# Side-chain preferences of a minibinder against DprA

The target is the DNA-processing protein DprA from Bacillota.

Target sequence: MLIAVIGSRACSSKESEIAYQLGEGLAAHGCVVMSGLAKGIDTAALTGAVRAQGKTVAVLPTSRQEQVYPRGNWALAAELRAAGGVLVTPFATPCQDVNSLRRRLIERNFLMALYCDAAIVVSDSTHIAGGTAWMLAFCQQLGRPIYRLNSAREIDCALAPVRRTTWWQPELVELRSHIGQHISS

Starting binder sequence: MKKLTIKEHIEEIIKHKKSPEVKETKKKKAKEMGIKLDKNGKPDIDNAFEKLFELLLKRYGIKFKKEK

Co-folded model of the target and the binder:
Amino acid sequence: MLIAVIGSRACSSKESEIAYQLGEGLAAHGCVVMSGLAKGIDTAALTGAVRAQGKTVAVLPTSRQEQVYPRGNWALAAELRAAGGVLVTPFATPCQDVNSLRRRLIERNFLMALYCDAAIVVSDSTHIAGGTAWMLAFCQQLGRPIYRLNSAREIDCALAPVRRTTWWQPELVELRSHIGQHISS
Amino acid sequence: MKKLTIKEHIEEIIKHKKSPEVKETKKKKAKEMGIKLDKNGKPDIDNAFEKLFELLLKRYGIKFKKEK
């Protein structure tokens, strides 16, 4: 079972701790933990899974496994690979500019939503923004179950996130503004 | 509100993911989105992404501007 774990790059220490414990627990249940190798929640969940000797998948926005993004996660990528984890590089060519990279980060999240069995957002906030909001919207459109776990170990009503989810509105207003800033700049 | 351990939450998620409700919704959404198959009977990933990306851009009024 392939479980995507996603959340903010700027998560709190409490959110990071819960993401780490989630990665450990998913590994202990024989689930494969999938993430984008981003800072924050992604890092914590993948680290928890690999340290519990779980299987991991990292989906990169790059064309080669040696091209780790963000560069600060080079050591984690090496640890994942050494433990038998998979670094997926779904793009055939090197990224040529920042706008192409921004699009690839969104497209990488789509791939995670397409292939996951379920997704878990680790967030204390019910207002989801950035790349996590894209992942949420993709999961909802694809009928993938998506859940929110907070640092108080509460799951929101995301247990049925498809047509009738009221967990949170898909708040693409911030995502819209974020994408506009990256494209316009 | 019940306070569960992380392990108990994982067990509930695994159970819910396997439920008939979730399975039926996945099938219905796949039909509604019209995701095409490639030559090997697998989802045409590039086509599926472009459809959903354009759908979400239109639904939420998001525009992309090209750099000069």

All structures and binding outcomes described here come from computation, and none has been measured.

## 1. I10W

The I10W mutant is a poorer predicted binder than the starting design, which remains the parent. In the binder's first helix, I10 nestles among target residues L22, G25, L26 and H29. With tryptophan, no reliable binding arrangement emerges, suggesting that this site cannot accommodate the large ring.

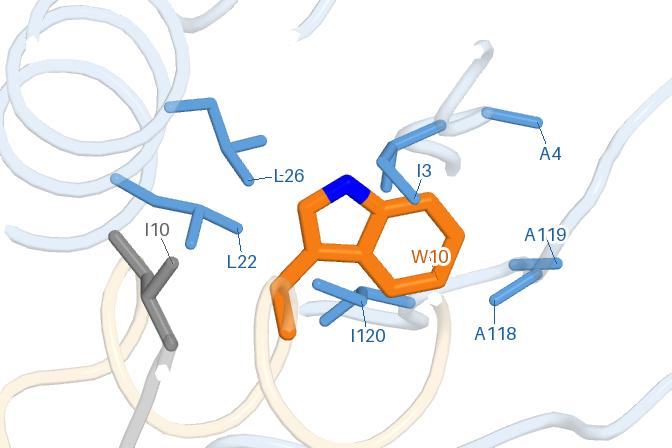
I10W overlaid on the parent's pose, with the old side chain gray, the new one orange and target residues, including L22, L26 and I120, blue. Only one of the repeated predictions is pictured each time, with dashes for its possible hydrogen bonds; the text counts only contacts that most of the models share.

## 2. F49A

The calculation disfavors F49A, and the swap is dropped. From the third helix, F49 touches the target's R103, I106, E107, F110 and F138. The mutant cannot be placed with confidence, probably because alanine leaves too much of this partly aromatic surface uncovered.

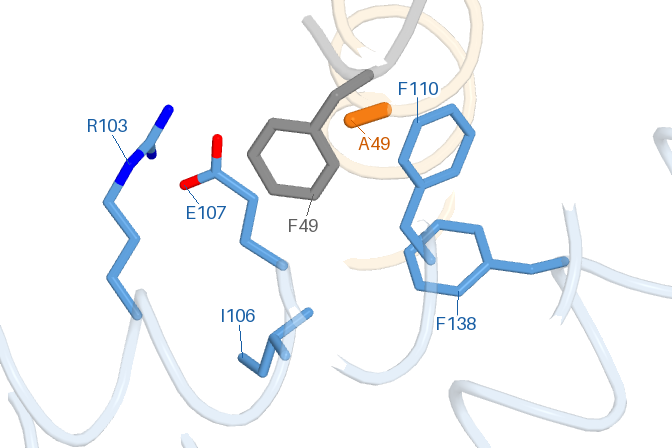
F49A overlaid on the parent's pose, beside target residues I106, F110 and F138.

## 3. I6L and F64W

Together, I6L and F64W give a better predicted binder, which becomes the parent. In the first helix, L6 keeps the target's Q21, L22 and L149 but loses R153. In the binder's tail, position 64 leaves target I183 for R102, R103 and I106, where a broad indole ring could rest against the arginine side chains. Binder K65 and E67 also gain hydrogen bonds to target N99 and S100, respectively. Neither swap can be credited alone.

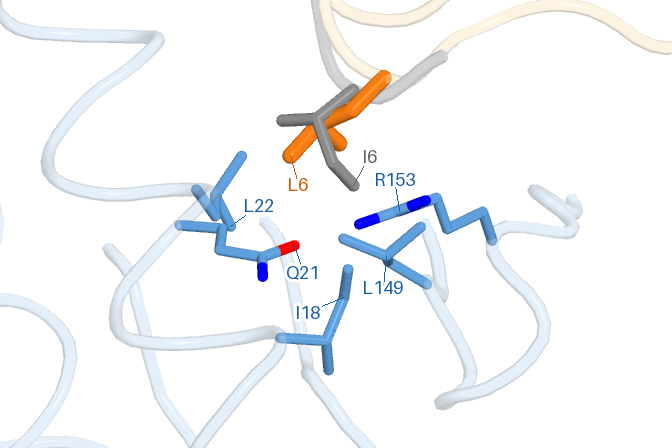
I6L with target residues Q21, L22, L149 and R153.

## 4. K17A

K17A is predicted to bind more tightly and is carried forward. The first-helix lysine touches target M1 and forms a salt bridge with D117, whereas alanine only grazes that area. The tail's hydrogen bonds to target N99 and S100 also disappear, while binder H16 gains target A160. These changes, mostly losses, do not readily explain the improvement.

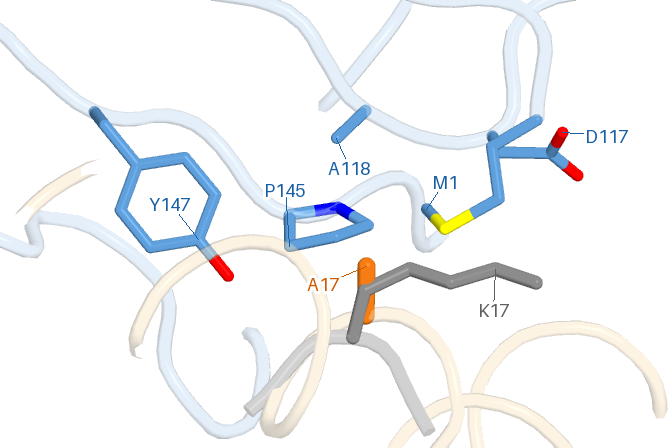
K17A near target residues M1, D117 and P145.

## 5. L6I and K18E

Pairing L6I with K18E leaves predicted binding about the same, so the parent stands. Both lie in the first helix. Isoleucine retains target Q21 and L22 and trades L149 for I18, while position 18 touches target M1 with either charge. Binder E11 loses its hydrogen bond to target H29. Both swapped positions seem tolerant, although opposing effects could cancel.

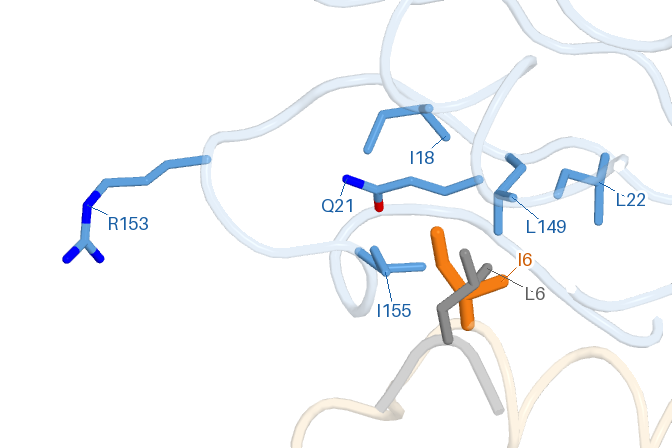
L6I among target residues I18, Q21, L22 and L149.

## 6. H16E and F49M

The mutant carrying H16E and F49M is a far poorer predicted binder and is set aside. First-helix H16 hydrogen-bonds to target Y147, but E16 finds no stable partner. The binder docks differently, taking position 49 from the target's F110 patch to M1, A118 and Y147. This mutant alone cannot show which swap is responsible.

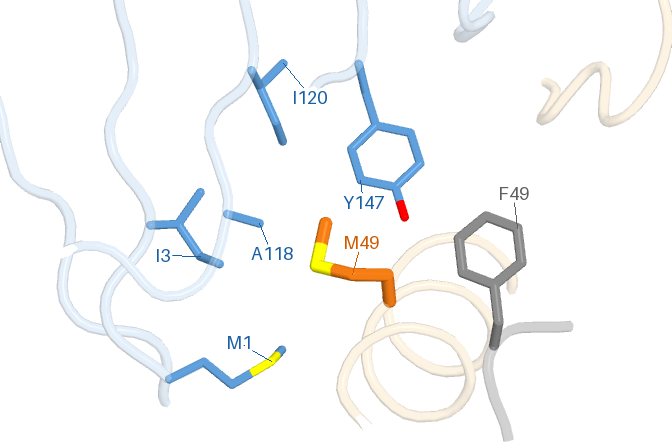
F49M near target residues M1, A118 and Y147, with the parent overlaid on the mutant's pose.

## 7. F49M

On its own, F49M is favored by the calculation and joins the parent. Methionine keeps target E107 and F110, gives up I106 and F138, and reaches L111. Binder M33 now meets target F110, and binder P43 and A48 meet target L114. A flexible hydrophobic chain may let this region settle closer while supplying bulk that alanine lacks.

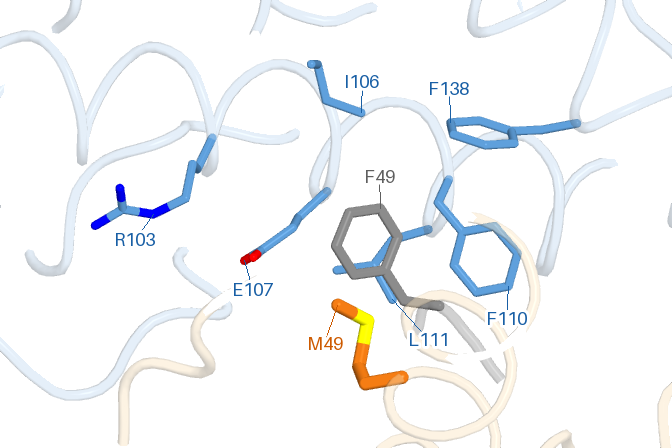
F49M with target residues E107, F110, L111 and F138.

## 8. Y60W

Y60W is predicted to bind more weakly, and tyrosine stays. Near the end of the third helix, Y60 lies against target W134 and L172; tryptophan keeps W134 but exchanges L172 for A137. The binder shifts, gaining some contacts but separating its M33 and A48 from target F110 and L114. The larger ring may push the helix from its preferred seat.

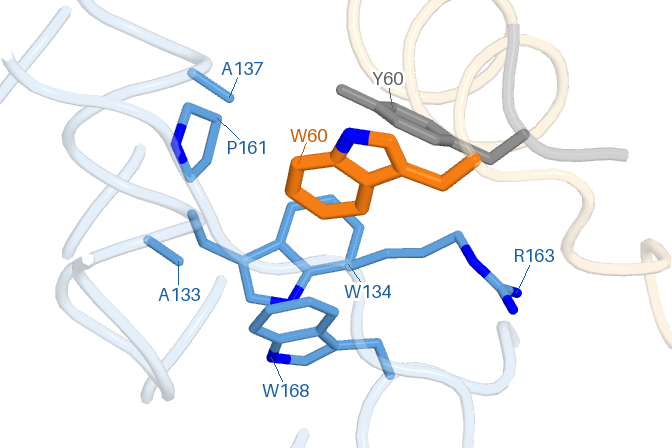
Y60W beside target residues W134 and A137, with the parent overlaid on the mutant's pose.

## 9. I13S

The calculation strongly disfavors I13S, which is discarded. In the first helix, I13 fits against target I120, Y147 and I155. Serine instead hydrogen-bonds to target Y115 in a different binding arrangement. A small polar group apparently cannot replace this hydrophobic anchor.

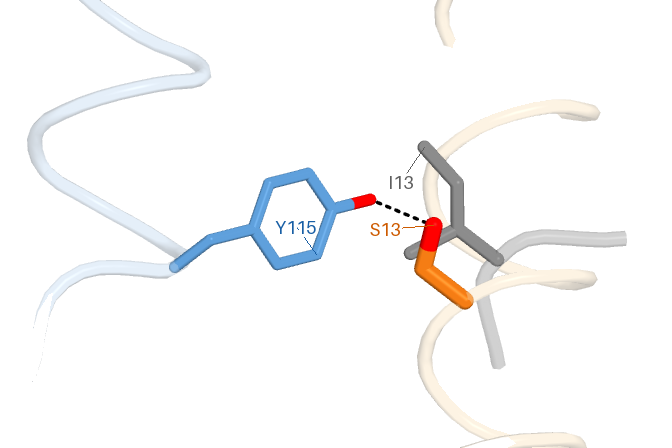
I13S and target residue Y115, with the parent overlaid on the mutant's pose.

## 10. L4Q

L4Q yields a poorer predicted binder and is not kept. Just ahead of the first helix, L4 only brushes target R153. The mutant sits differently, with Q4 touching target L175, R176 and S177 and hydrogen-bonding to the backbone there. The leucine's sparse contact does not explain so large a rearrangement.

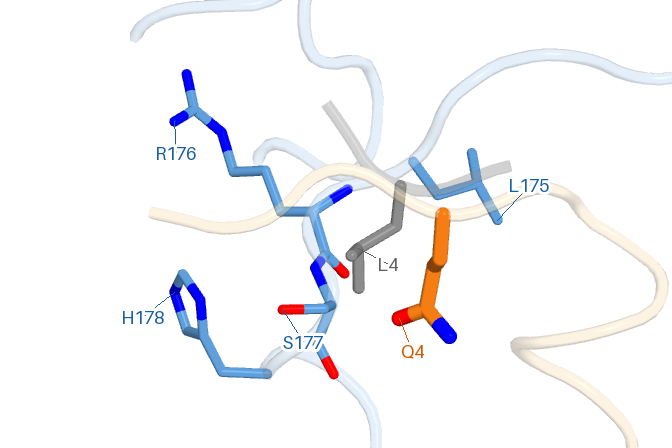
L4Q near target residues L175, R176 and S177, with the parent overlaid on the mutant's pose.

## 11. K29A

The K29A mutant is predicted to bind more weakly, leaving the parent in place. From the second helix, K29 stretches across target Q141, L142 and G143, whereas alanine reaches only L142. With no salt bridge to the target involved, the lysine probably contributes through its length.

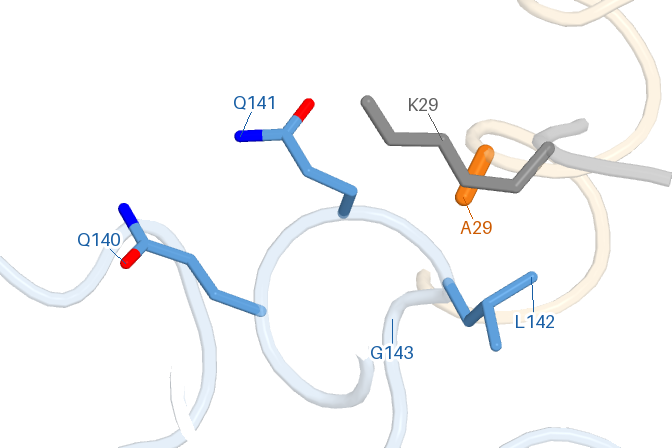
K29A facing target residues Q141, L142 and G143.

## 12. K26R

K26R is disfavored by the calculation, so lysine remains. Second-helix K26 forms a salt bridge with target D117 while lying against the positively charged R144. Arginine stays near R144 but replaces the bridge with a hydrogen bond to the backbone of target C116, possibly leaving the repulsion less well offset. Binder W64 also loses a hydrogen bond to target E107.

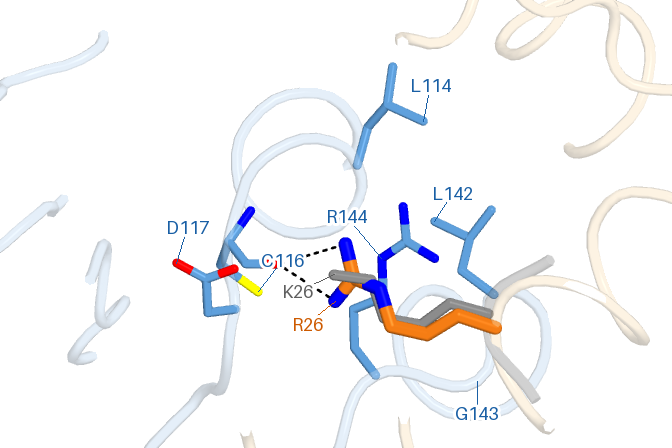
K26R with target residues C116, D117 and R144.

## 13. F53Y

F53Y makes a better predicted binder and becomes the new parent. In the third helix, F53 scarcely reaches target E107. Tyrosine rests against it and hydrogen-bonds to both E107 and R103, so the added hydroxyl plausibly suits this charged edge of the hydrophobic patch. Binder W64 gives up its own bond to E107, while the backbone of binder K65 gains one to R103.

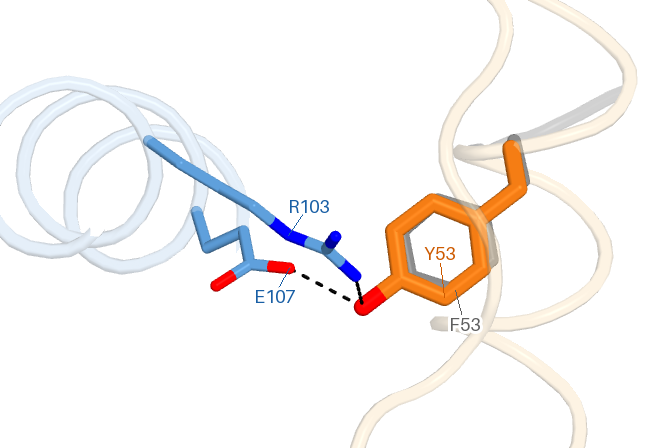
F53Y beside target residues R103 and E107.

## 14. T25L and R59K

The calculation is essentially indifferent to T25L with R59K, and neither is retained. In the second helix, leucine firms up a glancing contact with target G143. In the third, arginine and lysine both merely skim target Q141. Binder I62 gains target R176, but Y53 loses its bond to target R103, so small changes may balance.

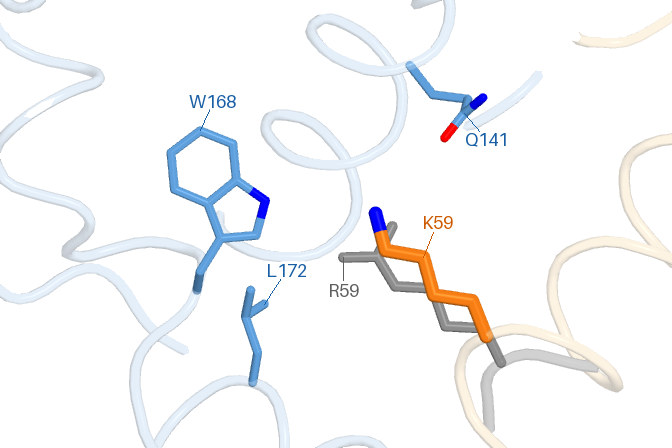
R59K near target residues Q141, W168 and L172.

## 15. H16E

H16E alone is predicted to bind about as tightly as the parent and is not adopted. Glutamate preserves the hydrogen bond to target Y147 and adds a salt bridge with R163, perhaps offset by the lost bond between binder Y53 and target R103. This mutant differs from the strongly disfavored mutant 6 only by F53Y, so the effect of E16 appears to depend on its background.

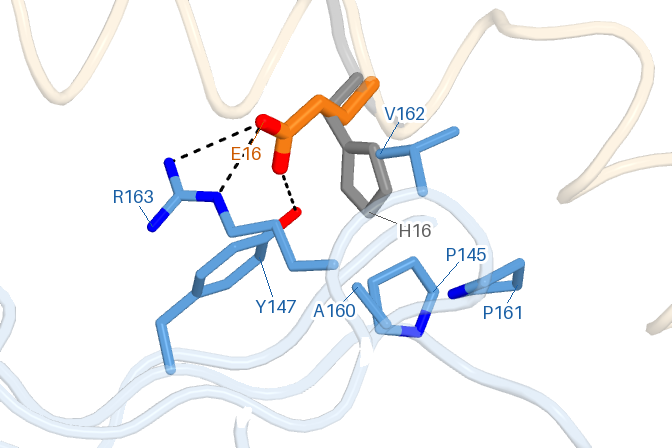
H16E with target residues Y147, V162 and R163.

## 16. E11D and L52F

Combining E11D and L52F makes little difference to predicted binding, and the parent is unchanged. The shorter acid in the first helix still hydrogen-bonds to target H29. In the third helix, phenylalanine meets target E107, F110 and F138 just as leucine does, so its extra bulk finds no new partner.

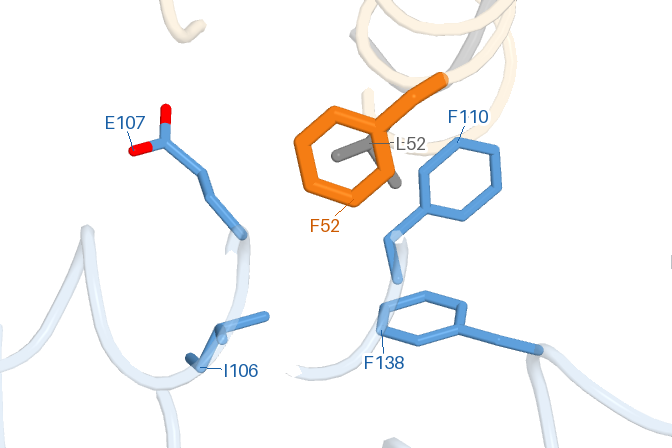
L52F among target residues E107, F110 and F138.

## 17. K26Y

K26Y is neither favored nor disfavored by the calculation and is not carried forward. Tyrosine loses the salt bridge to target D117 but lies against L142 and R144 without a like charge. Read alongside K26R, this suggests that the bridge matters mainly when position 26 is positive.

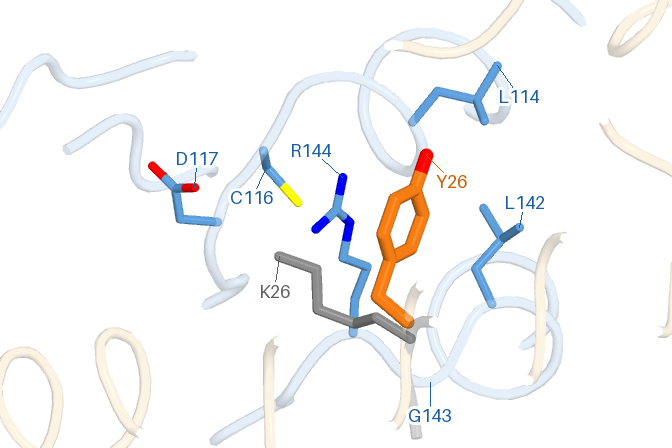
K26Y beside target residues D117, L142 and R144.

## What DprA wants from a binder

The best design is mutant 13, which carries I6L, K17A, F49M, F53Y and F64W. It is a far better predicted binder than the starting design, and its interface is modelled with confidence.

Final binder sequence: MKKLTLKEHIEEIIKHAKSPEVKETKKKKAKEMGIKLDKNGKPDIDNAMEKLYELLLKRYGIKWKKEK

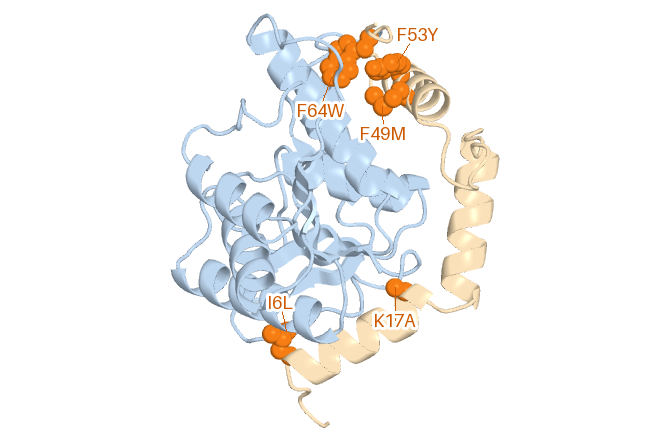
The final complex, with the target pale blue, the binder pale orange and side chains that differ from the start as orange spheres.

The predictions favor a binder that covers two largely hydrophobic patches. On the first helix, medium aliphatic side chains at positions 10 and 13 fit the target surface around L22, L26 and I120. On the third, position 49 meets target F110, with methionine preferred to phenylalanine and phenylalanine to alanine, while Y60 rests on target W134.

Around these patches, the calculation favors tyrosine at binder position 53 for hydrogen bonds to target R103 and E107, a long side chain at binder position 29, and alanine over lysine at 17. Binder L6 and W64 are supported only as a pair, and position 26 accepts lysine or tyrosine.

The predictions argue against tryptophan at binder positions 10 and 60, small side chains at 13, 29 and 49, arginine at 26 and glutamine at 4. Salt bridges alone are a poor guide: removing one at position 17 accompanies better predicted binding, and adding one at 16 brings no clear gain.